# Editing a minibinder against a bacterial YbjN domain-containing protein

The target is a YbjN domain-containing protein from bacteria.

Target sequence: MRWLLVGVLGVVAGLNAAAQSSIAPSRTPHADPRVAQVLDAGSIRYSIDDDGDYRIINRIDSTRTQLCLVLSRTSTYGKIEVRDVISVAYKIAGDLPVRLMQRLLEQNSRTKIGAWAIQHEGDWTIVLFRTQIAADAELLPLLHAVLVVTMTADELEMELTGTDEY

Starting binder sequence: MDKKIKELVEMFPDNKDPIFKRLKRRGVPEKHKSVFNADSLSPDEMIEMVEELIDDIFNNDDGEFNLQAFQMMIYLLIKLVEKLK

A model of the two together, with the target as the first chain:
Amino acid sequence: MRWLLVGVLGVVAGLNAAAQSSIAPSRTPHADPRVAQVLDAGSIRYSIDDDGDYRIINRIDSTRTQLCLVLSRTSTYGKIEVRDVISVAYKIAGDLPVRLMQRLLEQNSRTKIGAWAIQHEGDWTIVLFRTQIAADAELLPLLHAVLVVTMTADELEMELTGTDEY
Amino acid sequence: MDKKIKELVEMFPDNKDPIFKRLKRRGVPEKHKSVFNADSLSPDEMIEMVEELIDDIFNNDDGEFNLQAFQMMIYLLIKLVEKLK
């Protein structure tokens, strides 16, 4: 019984020692080392993209994955510095159907954490779920955000396509 | 109850029912199907299952974060805290 509690604490606490080797900035100068320190300390697998953002590939079930991004860029409002955590749920050429926009907005009014947003990339409309955490969030708040955006995005993707394409 | 376990559980208190529904809808590996009958598990059985899930999360060699195992672990820890009250 007691070694389990040590094992769970090991997941949460064993992070402090292992991450020291990654203190120096990497070859991706846009990458915020605060995110790397937290993820490395948690032994969470990730890659860093060309923008310096942290990519986490989440296994949803035995056959499905969903990508989550932890952005390096932060936003500041007064003394509050926040970091975006996002997951893309859907991508369509051209405009989003009005019914889908309404569905997304209605969900936003009920959501306790995070919101749907759209982004245009060329002729594509990207539907993503985004939430914010403290820029210096520790592992558990970070993983909570990863869980929220990842599952929310996967659920919409399944609703719209019945497949895991994102 | 260890302070860090309690903090973890308190971070996710409203997620118990949505997590259960997601796990039920998607299914889980056969070795973990008893998660759906957690009320019938002893505390020692829940702890053993959480230990296996920790292995699935941190000793998996596929370069992915096993979010399904993480959700199961959170659910079982919430149920364990409830059972020990």
């Amino acid at each position: 019984m007691r070694w389990l509690l040590v094992g769970v604490l090991g997941v949460v606490a064993g992070l402090n020692a292992a991450a020291q080797s990654s203190i120096a900035p990497s070859r991706t100068p846009h990458a915020d080392p605060r995110v790397a320190q937290v993820l490395d300390a948690g032994s969470i697998r990730y890659s860093i993209d060309d923008d310096g953002d942290y990519r986490i590939i989440n296994r949803i079930d035995s056959t499905r994955t969903q990508l989550c991004l932890v952005l390096s860029r932060t936003s500041t409002y007064g003394k509050i510095e926040v970091r975006d955590v996002i997951s893309v749920a859907y991508k369509i050429a051209g405009d989003l159907p009005v019914r889908l926009m309404q569905r997304l907005l209605e969900q936003n009014s009920r959501t306790k954490i995070g919101a749907w947003a759209i982004q245009h990339e060329g002729d594509w409309t990207i539907v993503l779920f985004r939430t914010q955490i403290a820029a210096d969030a520790e592992l558990l708040p970070l993983l909570h955000a990863v869980l929220v955006v990842t599952m929310t995005a996967d659920e919409l993707e399944m609703e719209l396509t019945g497949t895991d394409e994102y | 109850m260890d302070k860090k376990i309690k903090e973890l559980v308190e971070m996710f208190p409203d997620n118990k029912d949505p997590i259960f529904k997601r796990l039920k809808r998607r299914g889980v590996p056969e070795k973990h199907k008893s998660v759906f009958n957690a009320d019938s598990l002893s505390p020692d059985e829940m702890i053993e299952m959480v230990e296996e899930l920790i292995d699935d999360i941190f000793n998996n060699d596929d370069g992915e974060f096993n979010l399904q195992a993480f959700q199961m672990m959170i659910y079982l820890l919430i149920k364990l805290v409830e059972k020990l009250k």

Every structure and binding outcome here is predicted by computation rather than measured.

The first candidate carries F65N, which is predicted to make the binder bind far worse. In the starting design, F65 sits in a binder loop, with its ring against the target's I44 and L143 and its backbone hydrogen-bonded to that of target I57 and R59. With asparagine there, no reliable bound structure emerges. A small polar side chain is probably a poor replacement on that hydrophobic patch.

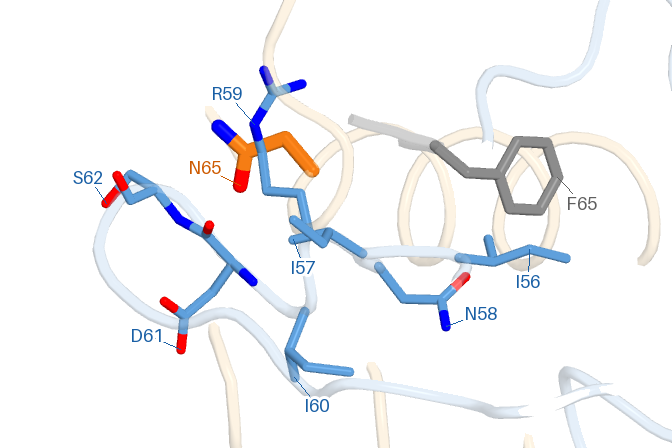
F65N laid onto the earlier pose near target I56 through S62, with the old side chain gray, the new one orange and target residues blue. Dashes in these pictures mark polar contacts in a single prediction; the text counts only contacts that most of the models share.

For M11W, G63Q and Q71L together, predicted binding is much lower. The binder's M11, in helix 1, rests on target L140 and P141, its loop residue G63 grazes target R45, and its Q71, in helix 4, meets target L147 and M151. The variant cannot be placed with confidence. Tryptophan may be too bulky, or the loop may need glycine's flexibility.

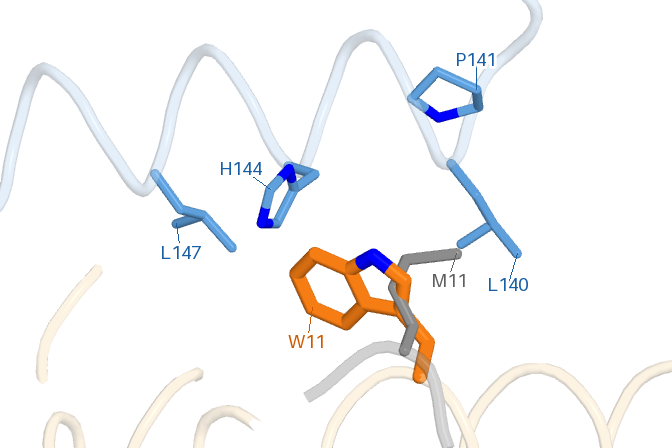
M11W beside target L140, P141, H144 and L147.

The K4R, E64L, N66H and L67D variant is expected to lose a great deal of affinity. Beforehand, binder K4 in helix 1 touches target L9, while the loop's E64 forms a salt bridge with target R59 and N66 leans on that same arginine. Binder L67, in helix 4, nestles among target N58, L147, T150 and M151. No convincing complex remains. Putting a charge in that largely nonpolar site is a likely cost, as is giving up the salt bridge.

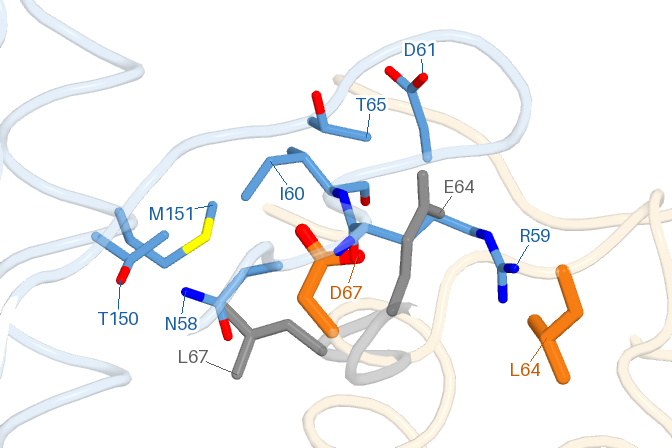
L67D and E64L laid onto the earlier pose, near target N58, R59, T150 and M151.

F65T makes the binder bind far worse in the prediction, leaving it without a dependable position on the target. Threonine has a methyl group, but presumably lacks the reach to cover target I44 and L143 as the ring does.

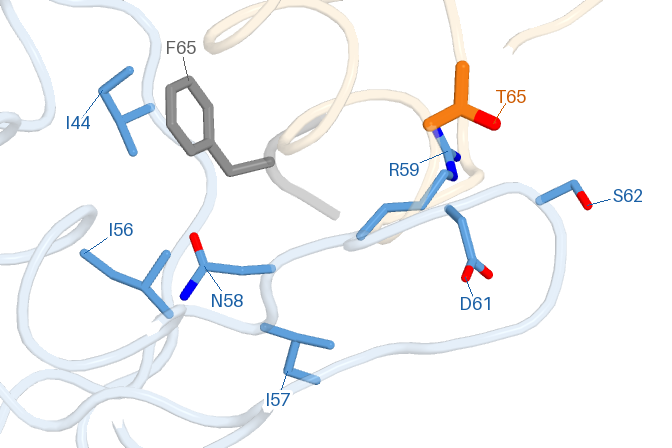
F65T overlaid on the earlier pose, with target I44, I56, I57 and R59.

For F12N, G63A and E64L, computed binding falls steeply. Binder F12, in helix 1, ordinarily lies against target H144 and L147. This candidate removes that ring, adds a methyl to the loop glycine and drops the acid that pairs with target R59. Its placement is uncertain, and any of these edits could be responsible.

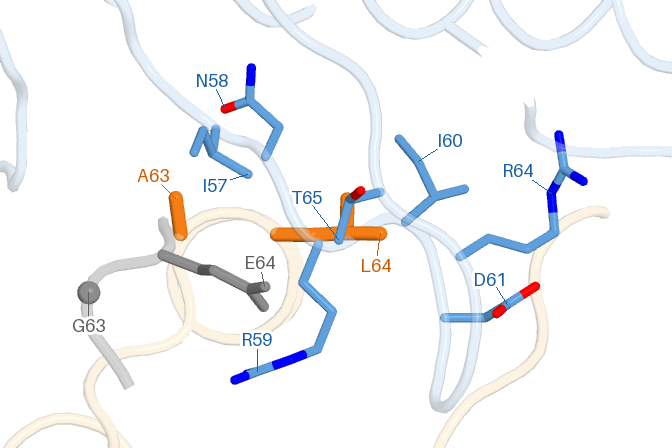
E64L and G63A on the earlier pose, near target I57, N58 and R59.

The variant with K4S, I5F, L67S and Q68K is predicted to lose much of its affinity. In the starting design, binder K4 and I5 touch target L9 and L5, respectively. In helix 4, binder L67 and Q68 both hydrogen-bond to the backbone of target R59, and Q68 also rests on target D61. No clear binding mode survives. Serine would leave leucine's site mostly empty, though the other edits may contribute.

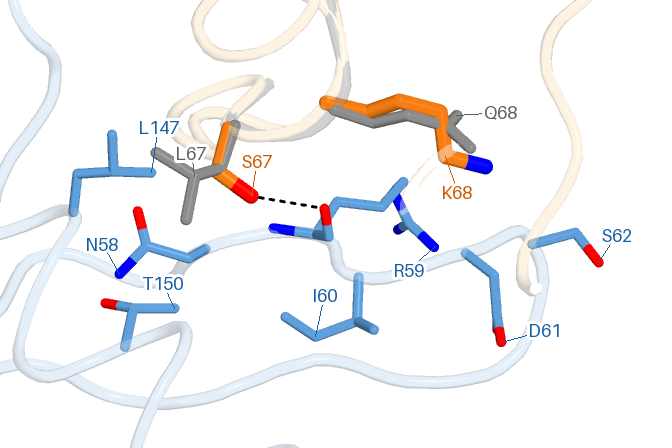
L67S and Q68K with target N58, R59, D61, L147 and T150.

F65A makes modelled binding far weaker, and the complex again becomes uncertain. Alanine is nonpolar and could still offer backbone hydrogen bonds to target I57 and R59. This suggests that size matters: the ring's grip on target I44 and L143 may be what holds the loop in position.

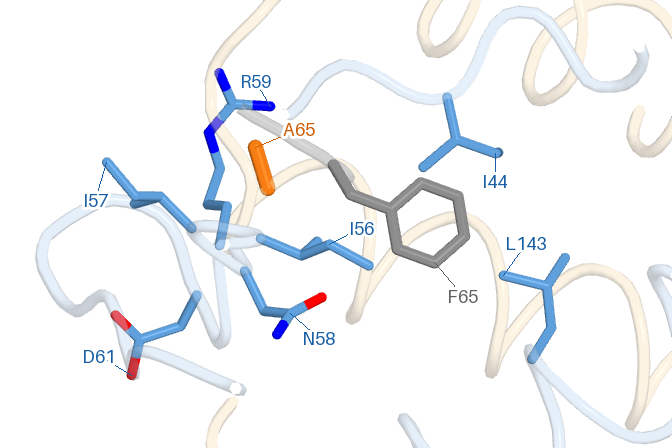
F65A superimposed on the earlier pose, with target I44, I57, R59 and L143.

For N60D, predicted binding holds about steady. Asparagine at this binder loop position makes a hydrogen bond to target R45 involving the backbone, whereas aspartate forms a salt bridge with target R59. One polar contact appears to be traded for another of similar worth, and the starting sequence remains the best design so far.

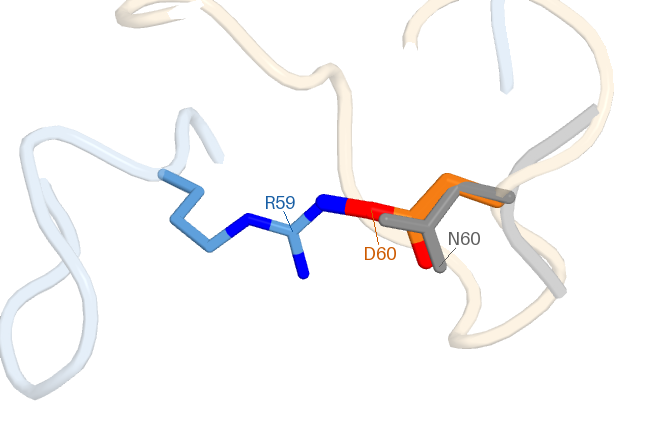
N60D next to target R59.

The N66K variant is expected to lose affinity heavily. The binder's loop residue N66 lies against target R59, and with lysine there the binder finds no trustworthy fit. A plausible reason is repulsion between the new positive charge and that arginine, which the binder's D62 and E64 both engage.

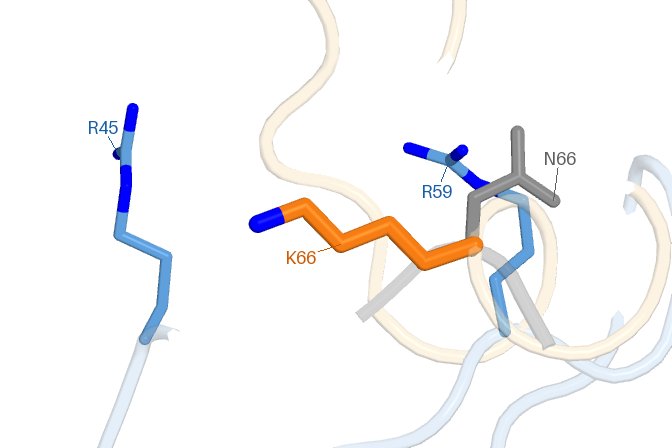
N66K laid onto the earlier pose, beside target R45 and R59.

Together, F58L, E64D, L67I and F70G make the binder a far poorer predicted partner. Binder F58, in helix 3, touches target V11 and S43, and binder F70, in helix 4, covers target L143. Besides removing both rings, the candidate shortens an acid that reaches target R59 and reshapes the side chain facing target L147 and M151. No reliable complex results. Glycine could also loosen helix 4, but the effects cannot be separated.

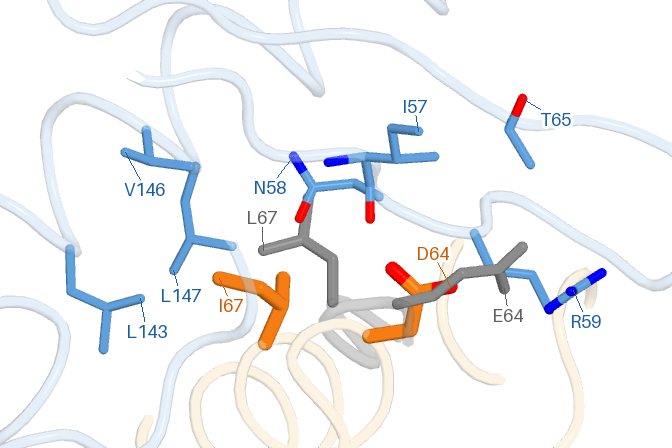
L67I and E64D near target I57, R59, L143 and L147.

For F58L alone, predicted binding is higher, and this becomes the best design so far. Phenylalanine lay on target V11 and S43, while leucine has no lasting contact with the target, so the contacts do not explain the gain. The result does show that a useful edit can hide inside a losing combination. F58L is carried forward.

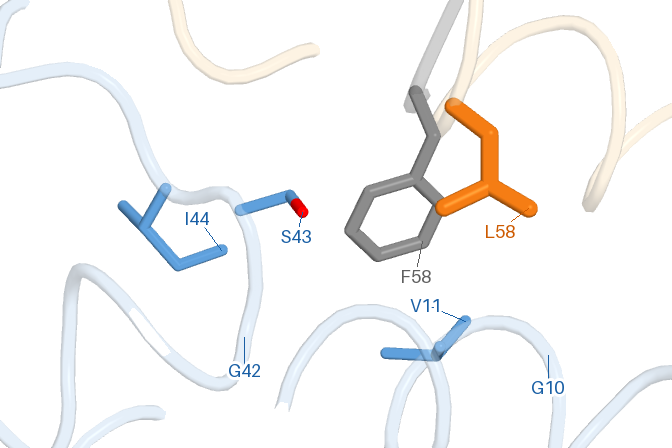
F58L with target V11, S43 and I44.

The F65T variant of this new design is predicted to suffer a large loss of affinity. Binder F65 still sits on target I44 and L143 before the edit, and threonine once more leaves the bound arrangement unresolved. The gain at position 58 evidently does not make this ring dispensable.

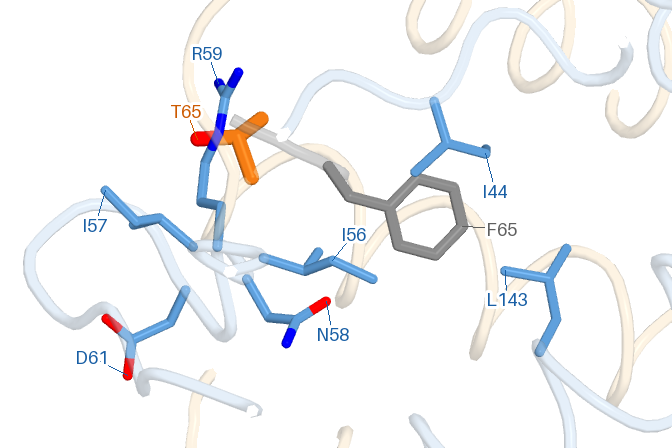
F65T on the earlier pose, near target I44, I57, R59 and L143.

N60S makes the binder bind far worse by the computation. In the best design so far, binder N60 hydrogen-bonds to target R59; with serine, no credible complex is found. Since aspartate was tolerated here in the starting design, the position may need a polar group with the reach of asparagine or aspartate, which serine lacks.

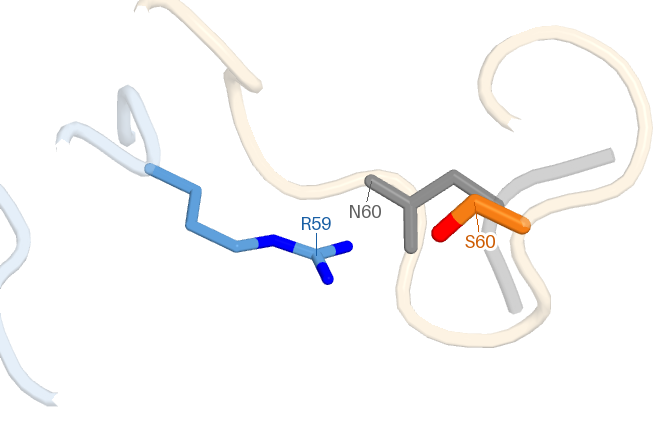
N60S overlaid on the earlier pose, next to target R59.

For I47L, modelled binding rises, and the edit joins F58L in the best design so far. Isoleucine at this spot in helix 3 touches target W3 and L4, but leucine keeps no consistent contact. The binder's D2, V50 and L84 also let go of target L5, L4 and M1, respectively. These losses do not account for the improvement, though they suggest that these contacts at the target's N terminus are expendable.

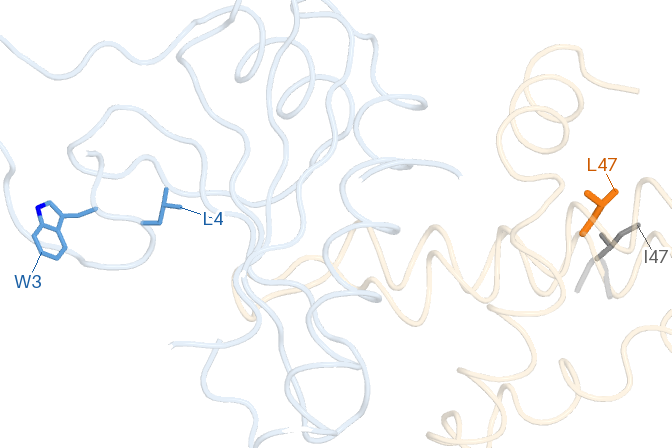
I47L beside target W3 and L4.

The F12H, N60Y, E64L and F65V variant is expected to fall far short in affinity. It alters the binder's ring on target H144 and L147, its asparagine bonded to target R45 and R59, an acid paired with R59, and its ring on target I44 and L143. No dependable structure of the pair emerges. Shrinking F65 fits the earlier losses, although valine is not tested alone.

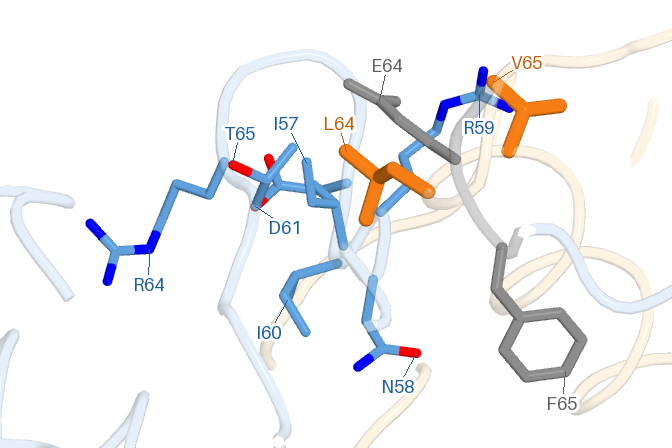
F65V and E64L laid onto the earlier pose, near target I57, N58, R59 and I60.

M11Q, F65R and F70G make predicted binding far worse. Binder M11 had been lying on target L140, P141 and H144, while binder F65 and F70 shared target L143. The variant cannot be positioned reliably. Replacing these greasy side chains with an amide, a charge and a bare backbone probably strips away too much hydrophobic contact.

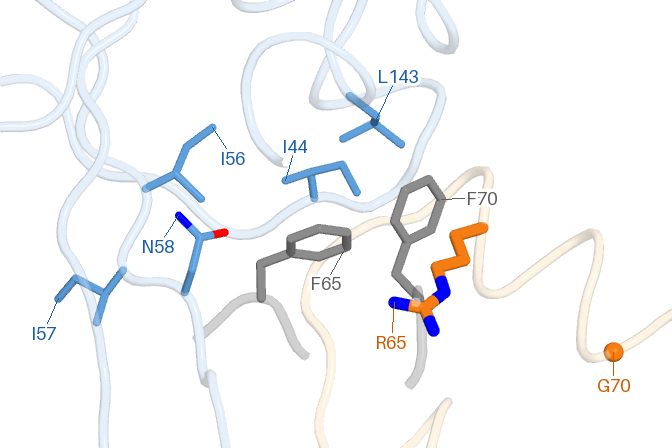
F65R and F70G on the earlier pose, with target I44, I56 and L143.

For K4E, M11V, R26M and L67F, computed binding is higher, and all four edits enter the best design so far. In binder helix 1, E4 touches target L9, where lysine had ceased to hold a contact. Binder V11 keeps target L140 and H144 but releases P141. Binder M26 stays on target I60, giving up arginine's salt bridges to target D61 and D154 but also its closeness to the like-charged target R64.

In helix 4, binder F67 retains leucine's contacts and adds target I60. Elsewhere, binder F12, N15 and R22 gain packing on target L143, L147 and D154, respectively, while binder F65 leaves target L143 and Q71 leaves target L147. The larger ring at 67 may fill its site better, but no single edit can take the credit.

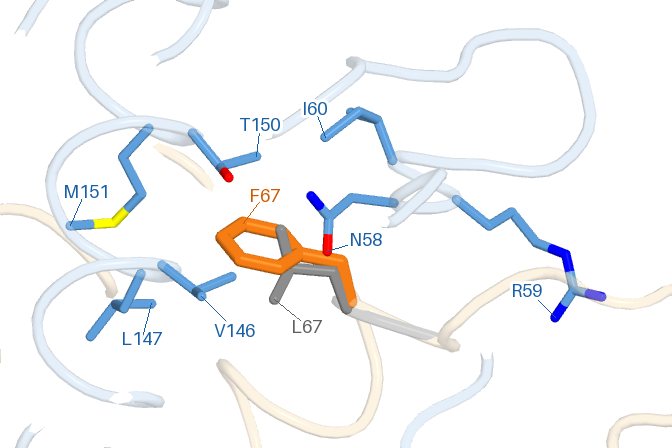
L67F, with the old binder laid onto the new pose, among target N58, I60, L147, T150 and M151.

The R22F, M26R and H32Y variant is predicted to gain affinity, and its edits are kept. In helix 1, binder F22 gives up arginine's salt bridges with target D154 and E155, yet still lies against both and against M151, and now reaches target I60. The restored binder R26 stays on I60 and pairs with D154 again, despite nearby target R64. Binder Y32, in helix 2, has no persistent target contact, like the histidine before it.

Meanwhile, binder Q68 gains a hydrogen bond to the backbone of target I60, Q71 returns to target L147, and binder L8 leaves target L140. Positions 22 and 26 may be dividing the work, with the ring covering nonpolar surface and arginine supplying the charge, though neither edit is tested alone.

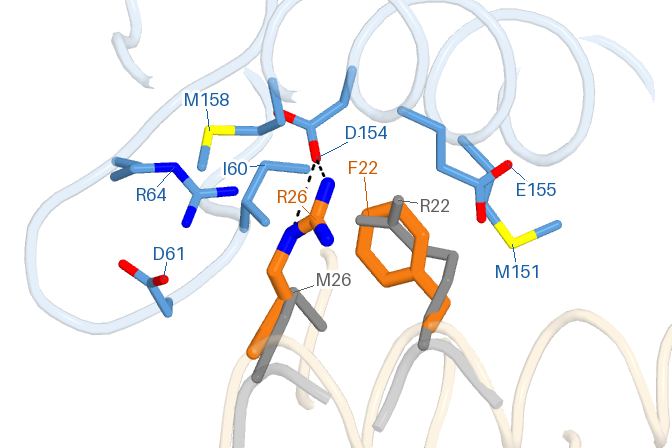
R22F and M26R with target I60, R64, M151, D154 and E155.

That candidate is the best design overall, with a confidently modelled interface and far better predicted binding than the start. It carries K4E, M11V, R22F, H32Y, I47L, F58L and L67F.

Final binder sequence: MDKEIKELVEVFPDNKDPIFKFLKRRGVPEKYKSVFNADSLSPDEMLEMVEELIDDILNNDDGEFNFQAFQMMIYLLIKLVEKLK

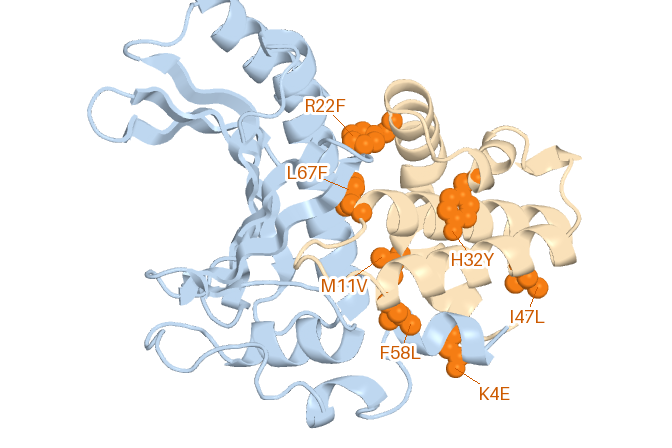
The whole final complex, with the target pale blue, the binder pale orange and side chains that differ from the start as orange spheres.

The predictions favor a binder whose loop and helix 4 pair with the target's backbone at I57 and R59, flanked by large hydrophobic side chains. The clearest preference is phenylalanine at binder position 65, which ends up on target I44 and I56. Position 67 suits leucine or phenylalanine against target L147 and M151. Binder F12, F22 and F70 extend the nonpolar cover over target L143, L147, M151 and I60, although the evidence for these positions and for 67 comes from combined edits.

Around target R59, the predictions favor asparagine or aspartate at binder position 60, and the best design retains the acids at 62 and 64. It also matches charges elsewhere, with binder D14 facing target K112, and binder R25 and R26 facing target E155 and D154. Leucine is preferred at binder positions 47 and 58, even without lasting target contact. The edits to avoid, by these predictions, are small or polar residues at 65, serine at 60, lysine at 66 and, less certainly, polar residues at 67, leucine at 64 and glycine at 70.